Substitutions in a minibinder against a Post-SET domain-containing protein

The target was a Post-SET domain-containing protein from Actinomycetota, or possibly one domain of it.

Target sequence: MNREERIGMNEAVFRDVNERIQDVASAFDLTKEPLDLICECGDASCVERISLTRDEYERVRAESHLFAVASGHVAPDVEEVVETRSGYDVVRKFKGAPAEIAQKTDPRSGS

Starting binder sequence: NLQVNMTDEELISLMQAVAEIPRELVRRLRRMLRRQGKSEGEVDRQANALKRRQRESNAPYGPHFKSPAAKRRHEAVLLSV

Modelled complex:
């Protein structure tokens, strides 16, 4: 697996973890305050947490190619920063292999 | 379907890094219900339901462990919630 593929698959795992955290929190009405989630960068050793409101999180999930990463954790060879917030950046995968991996692994795109 | 392509050590590190999130959610639920005036019995019932839901939500990661030691460590993280 090359670097782009490894980054993309790791980000898909991190996104899936965040989706599950968000789903559980929503089921118990716990999303009225910002929720602690994990950084979705492709570094398997990253342990940073990020804090998003429900609306912020849904904006990130609105497109398969968007991820939320800890500030400065952008991987500039595969993605660009499209929004900077306090404590996290929103990144968008470049067109091509990075975007294709993000799209085909997106659990929402199959529903 | 998501194919987890992480080593056991990477997956354990991820699970350990996120373990506090489930604990914080249980504390948040208890505070919310108490603020609403719920009895301690109701608070405990809902907290236990949340803990169960969190364990179920994390269950898919269990099959990805390649060794029994890693599986036991993952289960320990789940029980610590």
């Amino acid at each position: 697996m090359n670097r782009e593929e490894r980054i993309g698959m790791n980000e898909a795992v991190f996104r899936d973890v965040n989706e599950r955290i968000q789903d559980v929190a929503s089921a118990f009405d716990l999303t009225k305050e910002p929720l602690d989630l994990i950084c979705e960068c492709g570094d398997a050793s990253c342990v940073e947490r990020i804090s998003l409101t429900r609306d912020e999180y849904e904006r990130v999930r609105a497109e398969s190619h968007l991820f939320a990463v800890a500030s400065g954790h952008v991987a500039p060879d595969v993605e660009e920063v499209v929004e900077t917030r306090s404590g996290y950046d929103v990144v968008r995968k470049f067109k091509g292999a990075p975007a294709e991996i993000a799209q085909k692994t997106d659990p929402r795109s199959g529903s | 379907n998501l194919q987890v392509n992480m080593t056991d050590e990477e997956l354990i590190s991820l699970m350990q890094a996120v373990a506090e999130i489930p604990r914080e959610l249980v504390r948040r639920l208890r505070r919310m219900l108490r603020r609403q005036g719920k009895s301690e019995g109701e608070v405990d019932r809902q907290a236990n339901a949340l803990k169960r839901r969190q364990r179920e939500s994390n269950a898919p990661y269990g099959p990805h462990f390649k060794s029994p030691a890693a599986k036991r460590r993952h289960e320990a993280v789940l029980l610590s919630v």

Nothing was assayed, and all structures and effects on binding described here were predicted by a model.

1. L14W, in the binder's first helix, left predicted binding about unchanged. Leu14 had rested against target Phe14, and the larger tryptophan also reached target Val17 and Ile38. Other contacts were rearranged, and the backbone hydrogen bond between binder Ser57 and target Arg20 was lost. The site appeared to accommodate extra bulk without rewarding it, and the starting design remained the incumbent, the best design so far.

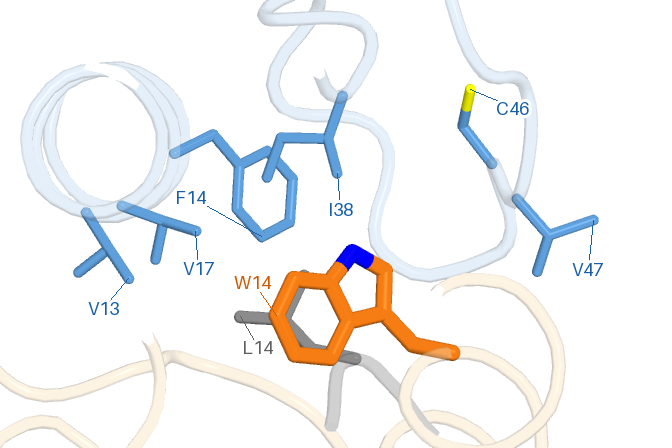
L14W beside target Phe14, Val17 and Ile38, with the old side chain in gray, the new one in orange and target residues in blue. Dashes in these pictures mark polar contacts in a single prediction; the text goes by what most predictions agree on, which may be fewer bonds.

2. Q3F+L50W gave a large predicted loss. In the binder's N-terminal loop, Gln3 had only grazed target Met9, whereas phenylalanine lay against target Val13. In the second helix, Trp50 extended the leucine's contact with target Phe28 to Val24, Ala25 and Leu30. However, binder Leu25 lost target Ala25, and binder Arg28 lost its hydrogen bond to the target Glu33 backbone. The indole may have crowded its neighbors, although neither substitution was tested alone.

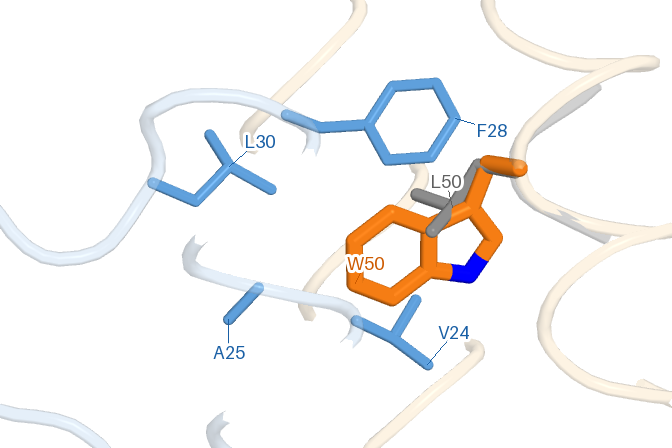
L50W with target Val24, Ala25, Phe28 and Leu30.

3. Q3P was computed to be favorable and became the incumbent. Where glutamine had made only glancing contact with target Met9, proline settled against both Met9 and Thr105. Binder Tyr61 also gained a hydrogen bond to target Arg20. The compact ring plausibly supplied a nonpolar surface for these residues while restraining the binder's loop.

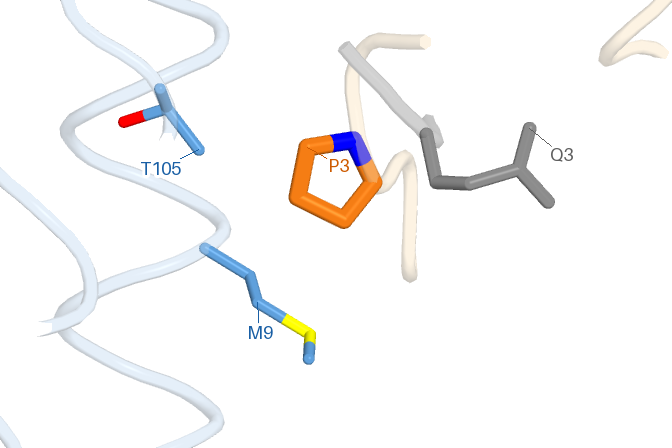
Q3P with target Met9 and Thr105.

4. L2R+I21V ranked worse than the new incumbent. In the binder's loop, Leu2 had covered target Ala12, Val13 and Asp16, but arginine found no lasting partner. In the first helix, binder Ile21 had touched target Ile21, Asp36, Ile38 and Arg49, of which the shorter valine retained only Ile21. The binder also shifted on the target. Both substitutions removed packing, so either could have contributed.

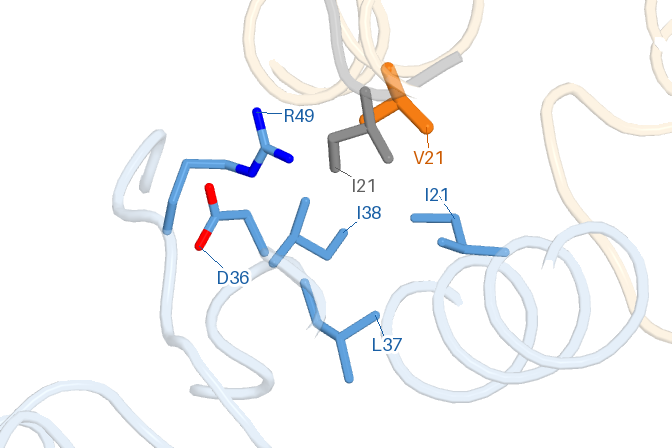
I21V with target Ile21, Asp36, Leu37, Ile38 and Arg49.

5. With L14F+I21W, the modelled interaction became much weaker. Phenylalanine at binder position 14 kept the contact with target Phe14 and added Val17 and Ile38. Binder Trp21 met target Ile21 and Val24 but gave up the strand residues Asp36, Ile38 and Arg49, and binder Tyr61 lost its hydrogen bond to the target Val17 backbone. Because position 14 had tolerated tryptophan in design 1, excess bulk at position 21 was the likelier cause.

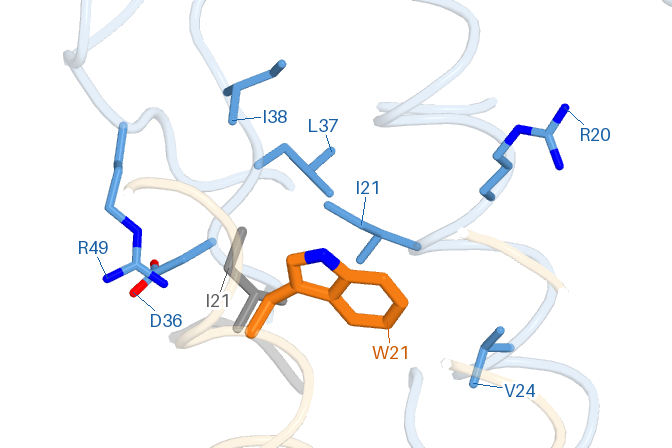
I21W with target Ile21, Val24, Asp36, Ile38 and Arg49.

6. L25I+L29F, both in the first helix, made a far poorer predicted binder. Binder Leu25 had contacted target Ala25 and Leu30; isoleucine kept Ala25 and exchanged Leu30 for Val24, Phe28 and Leu35. Binder Leu29 had bridged target Phe28 and Leu30, while phenylalanine reached only Phe28. Binder Met32 also parted from target Leu30, suggesting that the new contacts could not compensate for uncovering this hydrophobic loop residue.

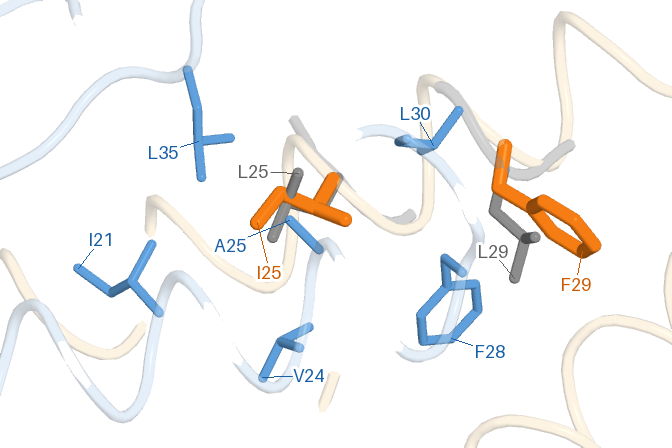
L25I+L29F with target Val24, Ala25, Phe28, Leu30 and Leu35.

7. R28Y, in the first helix, was computed to be strongly unfavorable. Binder Arg28 had lain along target Leu30, donated hydrogen bonds to the backbone of target Leu30, Glu33 and Pro34, and formed a salt bridge with Glu33. The variant could not be placed reliably on the target, so its contacts were unknown. Tyrosine has neither the positive charge nor the spread of donors of a guanidinium group, which probably left it unable to hold this loop.

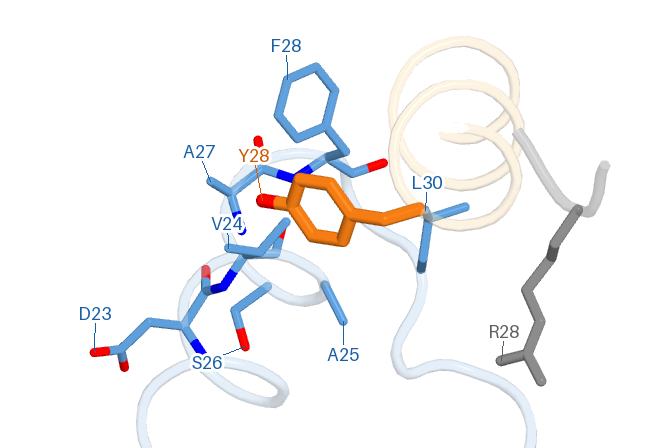
R28Y superimposed on the incumbent's pose, with target Val24, Ala25, Phe28 and Leu30 among the residues drawn.

8. P3K+R53H resulted in a predicted loss. Binder Lys3 only brushed target Met9, giving up the proline's fit against Met9 and Thr105. In the second helix, His53 contacted target Val24 and Phe28 as arginine had done. A salt bridge appeared between binder Arg35 and target Glu33, but binder Leu2 and Val4 lost target Asp16 and Val13, respectively. These changes pointed to a loosened N-terminal loop, without excluding a cost from the histidine.

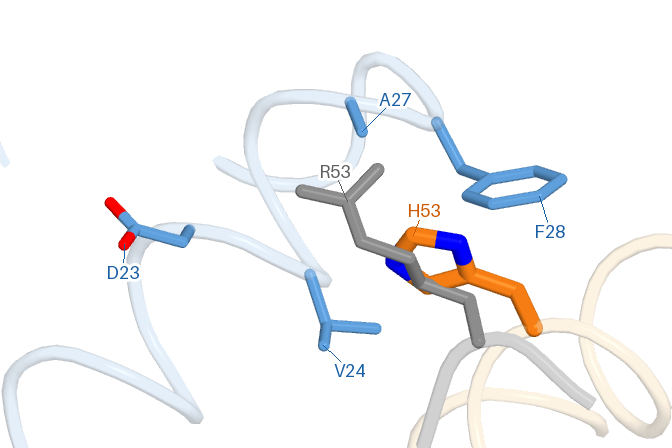
R53H with target Asp23, Val24, Ala27 and Phe28.

9. E10Q, in the first helix, ranked worse than the incumbent. The substitution removed a negative charge while preserving the side chain's length. Glutamine touched target Ala44 just as glutamate had, and nothing else changed at the interface, so the contacts did not explain the result.

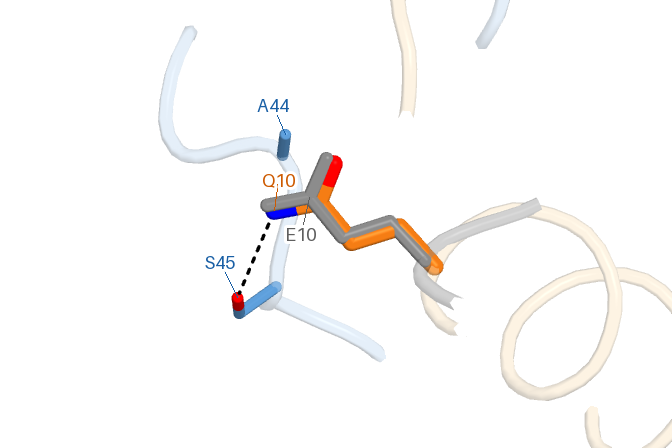
E10Q with target Ala44 and Ser45.

10. L14I+V18I weakened the modelled interaction. Binder Ile14 stayed against target Phe14, while position 18, a helical turn away, moved from target Val17 to Ile38. Binder Met6 gained target Asn10, but the hydrogen bond from binder Tyr61 to target Arg20 disappeared. Altered side-chain shapes may have disturbed the seating of the first helix, though the substitutions' effects could not be separated.

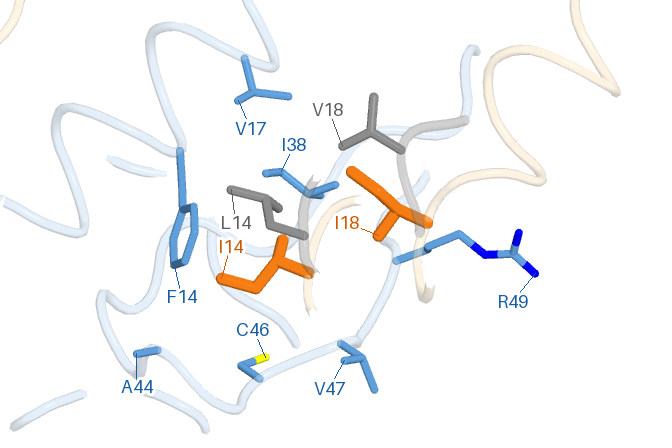
L14I+V18I with target Phe14, Val17, Ile38 and nearby residues.

11. E20Q+R28D was computed to be unfavorable. In the first helix, Glu20 had been marginally in contact with target Arg49, and glutamine had no steady partner. Binder Asp28 merely skimmed target Leu30 and Leu35, with none of the arginine's backbone hydrogen bonds or its salt bridge to target Glu33. The binder shifted, and its Arg35 paired with Glu33 instead. A short acidic side chain seemed ill suited to a loop presenting carbonyls and a carboxylate, consistent with the need for arginine suggested by design 7.

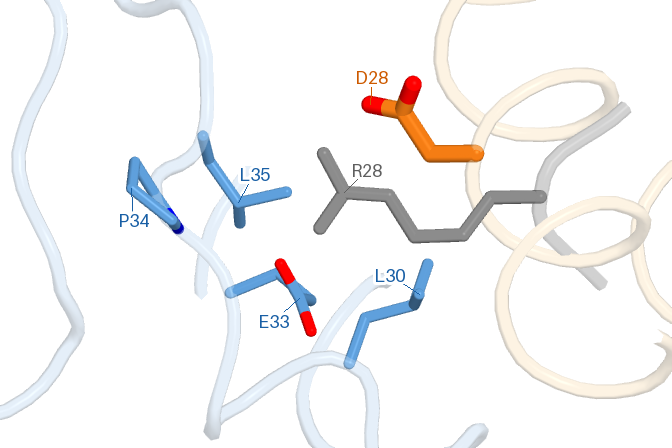
R28D with target Leu30, Glu33, Pro34 and Leu35.

12. P60D, in the second helix, produced a predicted gain. Proline had scarcely reached target Arg20, whereas aspartate lay against it and formed a salt bridge. Binder Ser57 gained a hydrogen bond to the same arginine, and binder Leu50 picked up target Val24. Charge pairing was the simplest explanation, perhaps aided by removing a proline from a helix. The incumbent now carried Q3P+P60D.

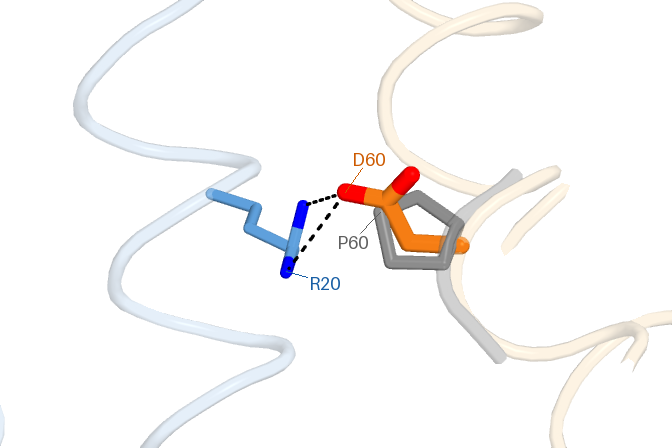
P60D with target Arg20.

13. R53K ranked about level with the incumbent and was not retained. In this background, binder Arg53 had made only faint contact with target Asp23, Val24, Ala27 and Phe28. Lysine sat more closely against Val24, Ala27 and Phe28, but either long, positively charged side chain apparently served equally well.

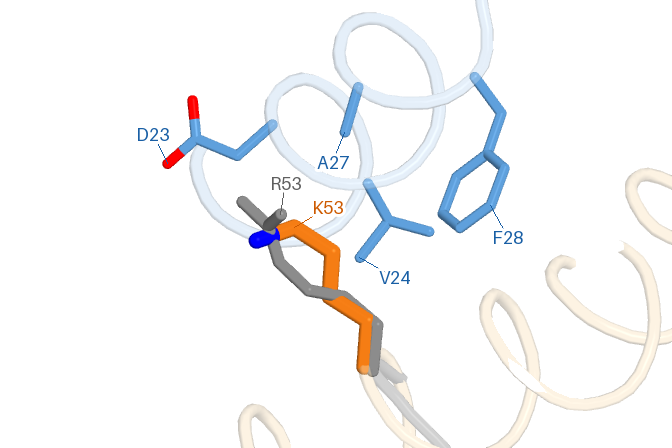
R53K with target Asp23, Val24, Ala27 and Phe28.

14. E10N was computed to be neutral, and the incumbent stood. Asparagine kept the glutamate's contact with target Ala44 and added Ser45, while binder Arg28 gained a hydrogen bond to the target Glu33 backbone. Since this amide was tolerated, loss of charge alone was unlikely to explain the result for glutamine in design 9, although the backgrounds differed.

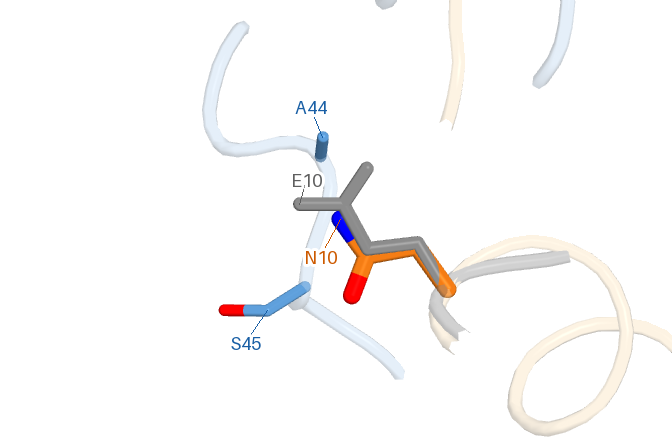
E10N with target Ala44 and Ser45.

15. P22I+H74F yielded a better predicted binder, and both substitutions joined the incumbent. Neither position 22 in the first helix nor position 74 in the third made steady contact with the target, before or after. Binder Val18 moved from target Val17 and Ile38 to target Ile21, binder Ile21 regained target Asp36, and binder Arg28 bonded to the target Glu33 backbone, while binder Ser57 lost a hydrogen bond to target Arg20. The benefit was presumably indirect, perhaps through a more regular helix or better internal packing, and could not be assigned to either substitution.

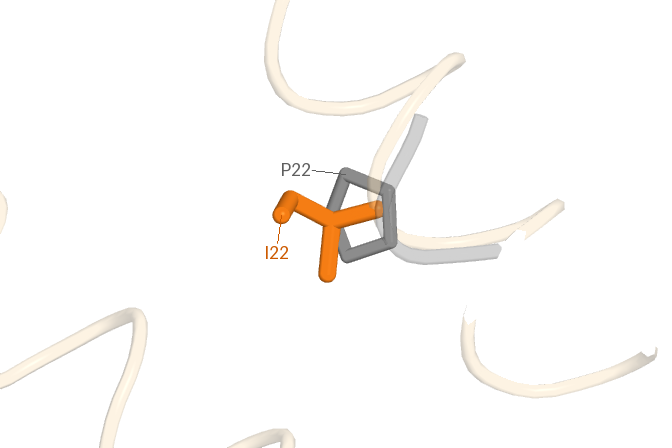
P22I, with no target residue near enough to be drawn.

16. I21L+L29V made little difference to the modelled interaction and was not carried forward. Binder Leu21 lost target Ile21 but preserved the contacts with strand residues Asp36, Leu37, Ile38 and Arg49. Binder Val29 released target Phe28 but kept Leu30, and binder Arg28 lost its hydrogen bond and salt bridge to target Glu33. Set beside designs 4 to 6, this suggested that the target's strands and Leu30 were the more important partners of positions 21 and 29.

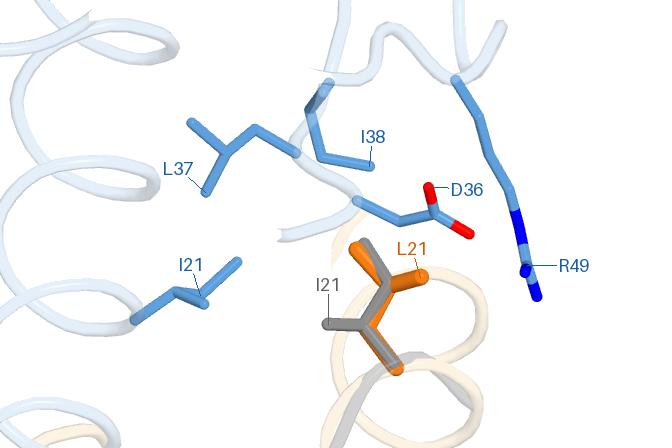
I21L with target Ile21, Asp36, Leu37, Ile38 and Arg49.

17. S13I+E20W, both in the first helix, brought neither a predicted gain nor a loss, leaving the incumbent in place. Binder Ile13 and Trp20 turned slight contacts with target Val47 and Arg49, respectively, into closer packing. Binder Glu24 lost its salt bridge to Arg49 but also escaped the like charge of target Asp36. These changes may have offset one another.

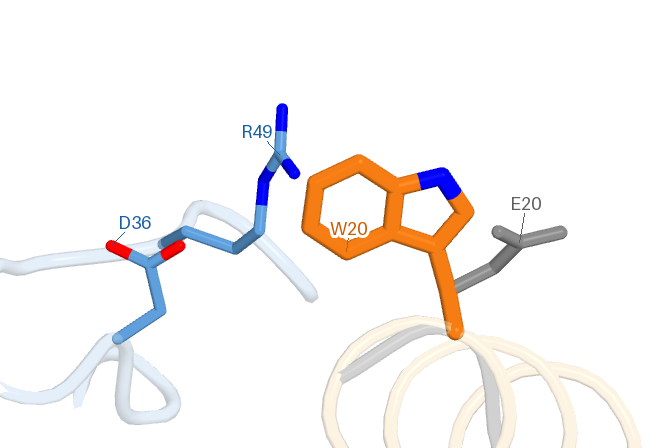
E20W with target Asp36 and Arg49.

18. L50Q ranked far worse than the incumbent. Binder Leu50 had contacted target Val24 and Phe28, and glutamine kept only Phe28. Binder Ile22 and Leu25 moved onto target Val24, but binder Leu29 lost target Leu30, Pro3 lost target Thr105, and Arg28 lost its bond to the target Glu33 backbone. A polar amide was probably costly to bury against this hydrophobic patch.

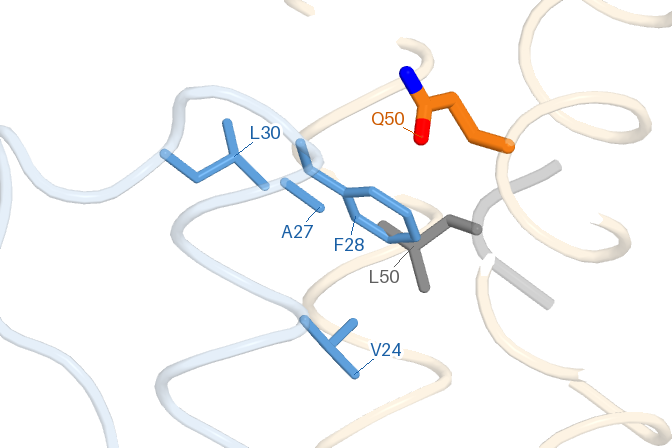
L50Q with target Val24, Ala27, Phe28 and Leu30.

The best design overall was design 15, which carried Q3P+P22I+P60D+H74F. It ranked far better than the starting design, and its interface was predicted with confidence.

Final binder sequence: NLPVNMTDEELISLMQAVAEIIRELVRRLRRMLRRQGKSEGEVDRQANALKRRQRESNADYGPHFKSPAAKRRFEAVLLSV

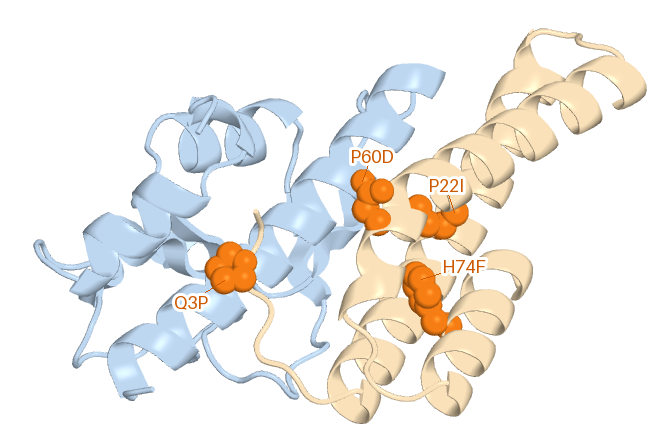
The final complex, with the target in pale blue, the binder in pale orange and the side chains that differ from the start as orange spheres.

Taken together, the predictions favored medium-sized aliphatic side chains over the target's hydrophobic surface. Binder position 21 accepted isoleucine or leucine, both of which reached the target's strands around Ile38 and Arg49. Binder Leu25, Leu29 and Met32 covered target Leu30, and binder Leu50 suited target Val24 and Phe28. In the binder's loop, Leu2 lay over target Val13, and proline was preferred at position 3, against target Met9 and Thr105.

The favored polar anchors were binder Arg28, bonded to the target backbone at Leu30, Glu33 and Pro34, and binder Asp60, paired with target Arg20. Binder Tyr61 also bonded to target Asp16, Val17 and Arg20, but was never varied. Binder Ile22 and Phe74 were favored as a pair, without steady target contact of their own.

The predictions argued most directly against tyrosine at binder position 28 and glutamine at 50, and less strongly against glutamine at 10. Paired substitutions also cast doubt on valine or tryptophan at 21, aspartate at 28, tryptophan at 50, basic residues at 2 and 3, and changes that uncovered target Leu30. Larger side chains at binder positions 13, 14 and 20 added contact without improving predicted binding.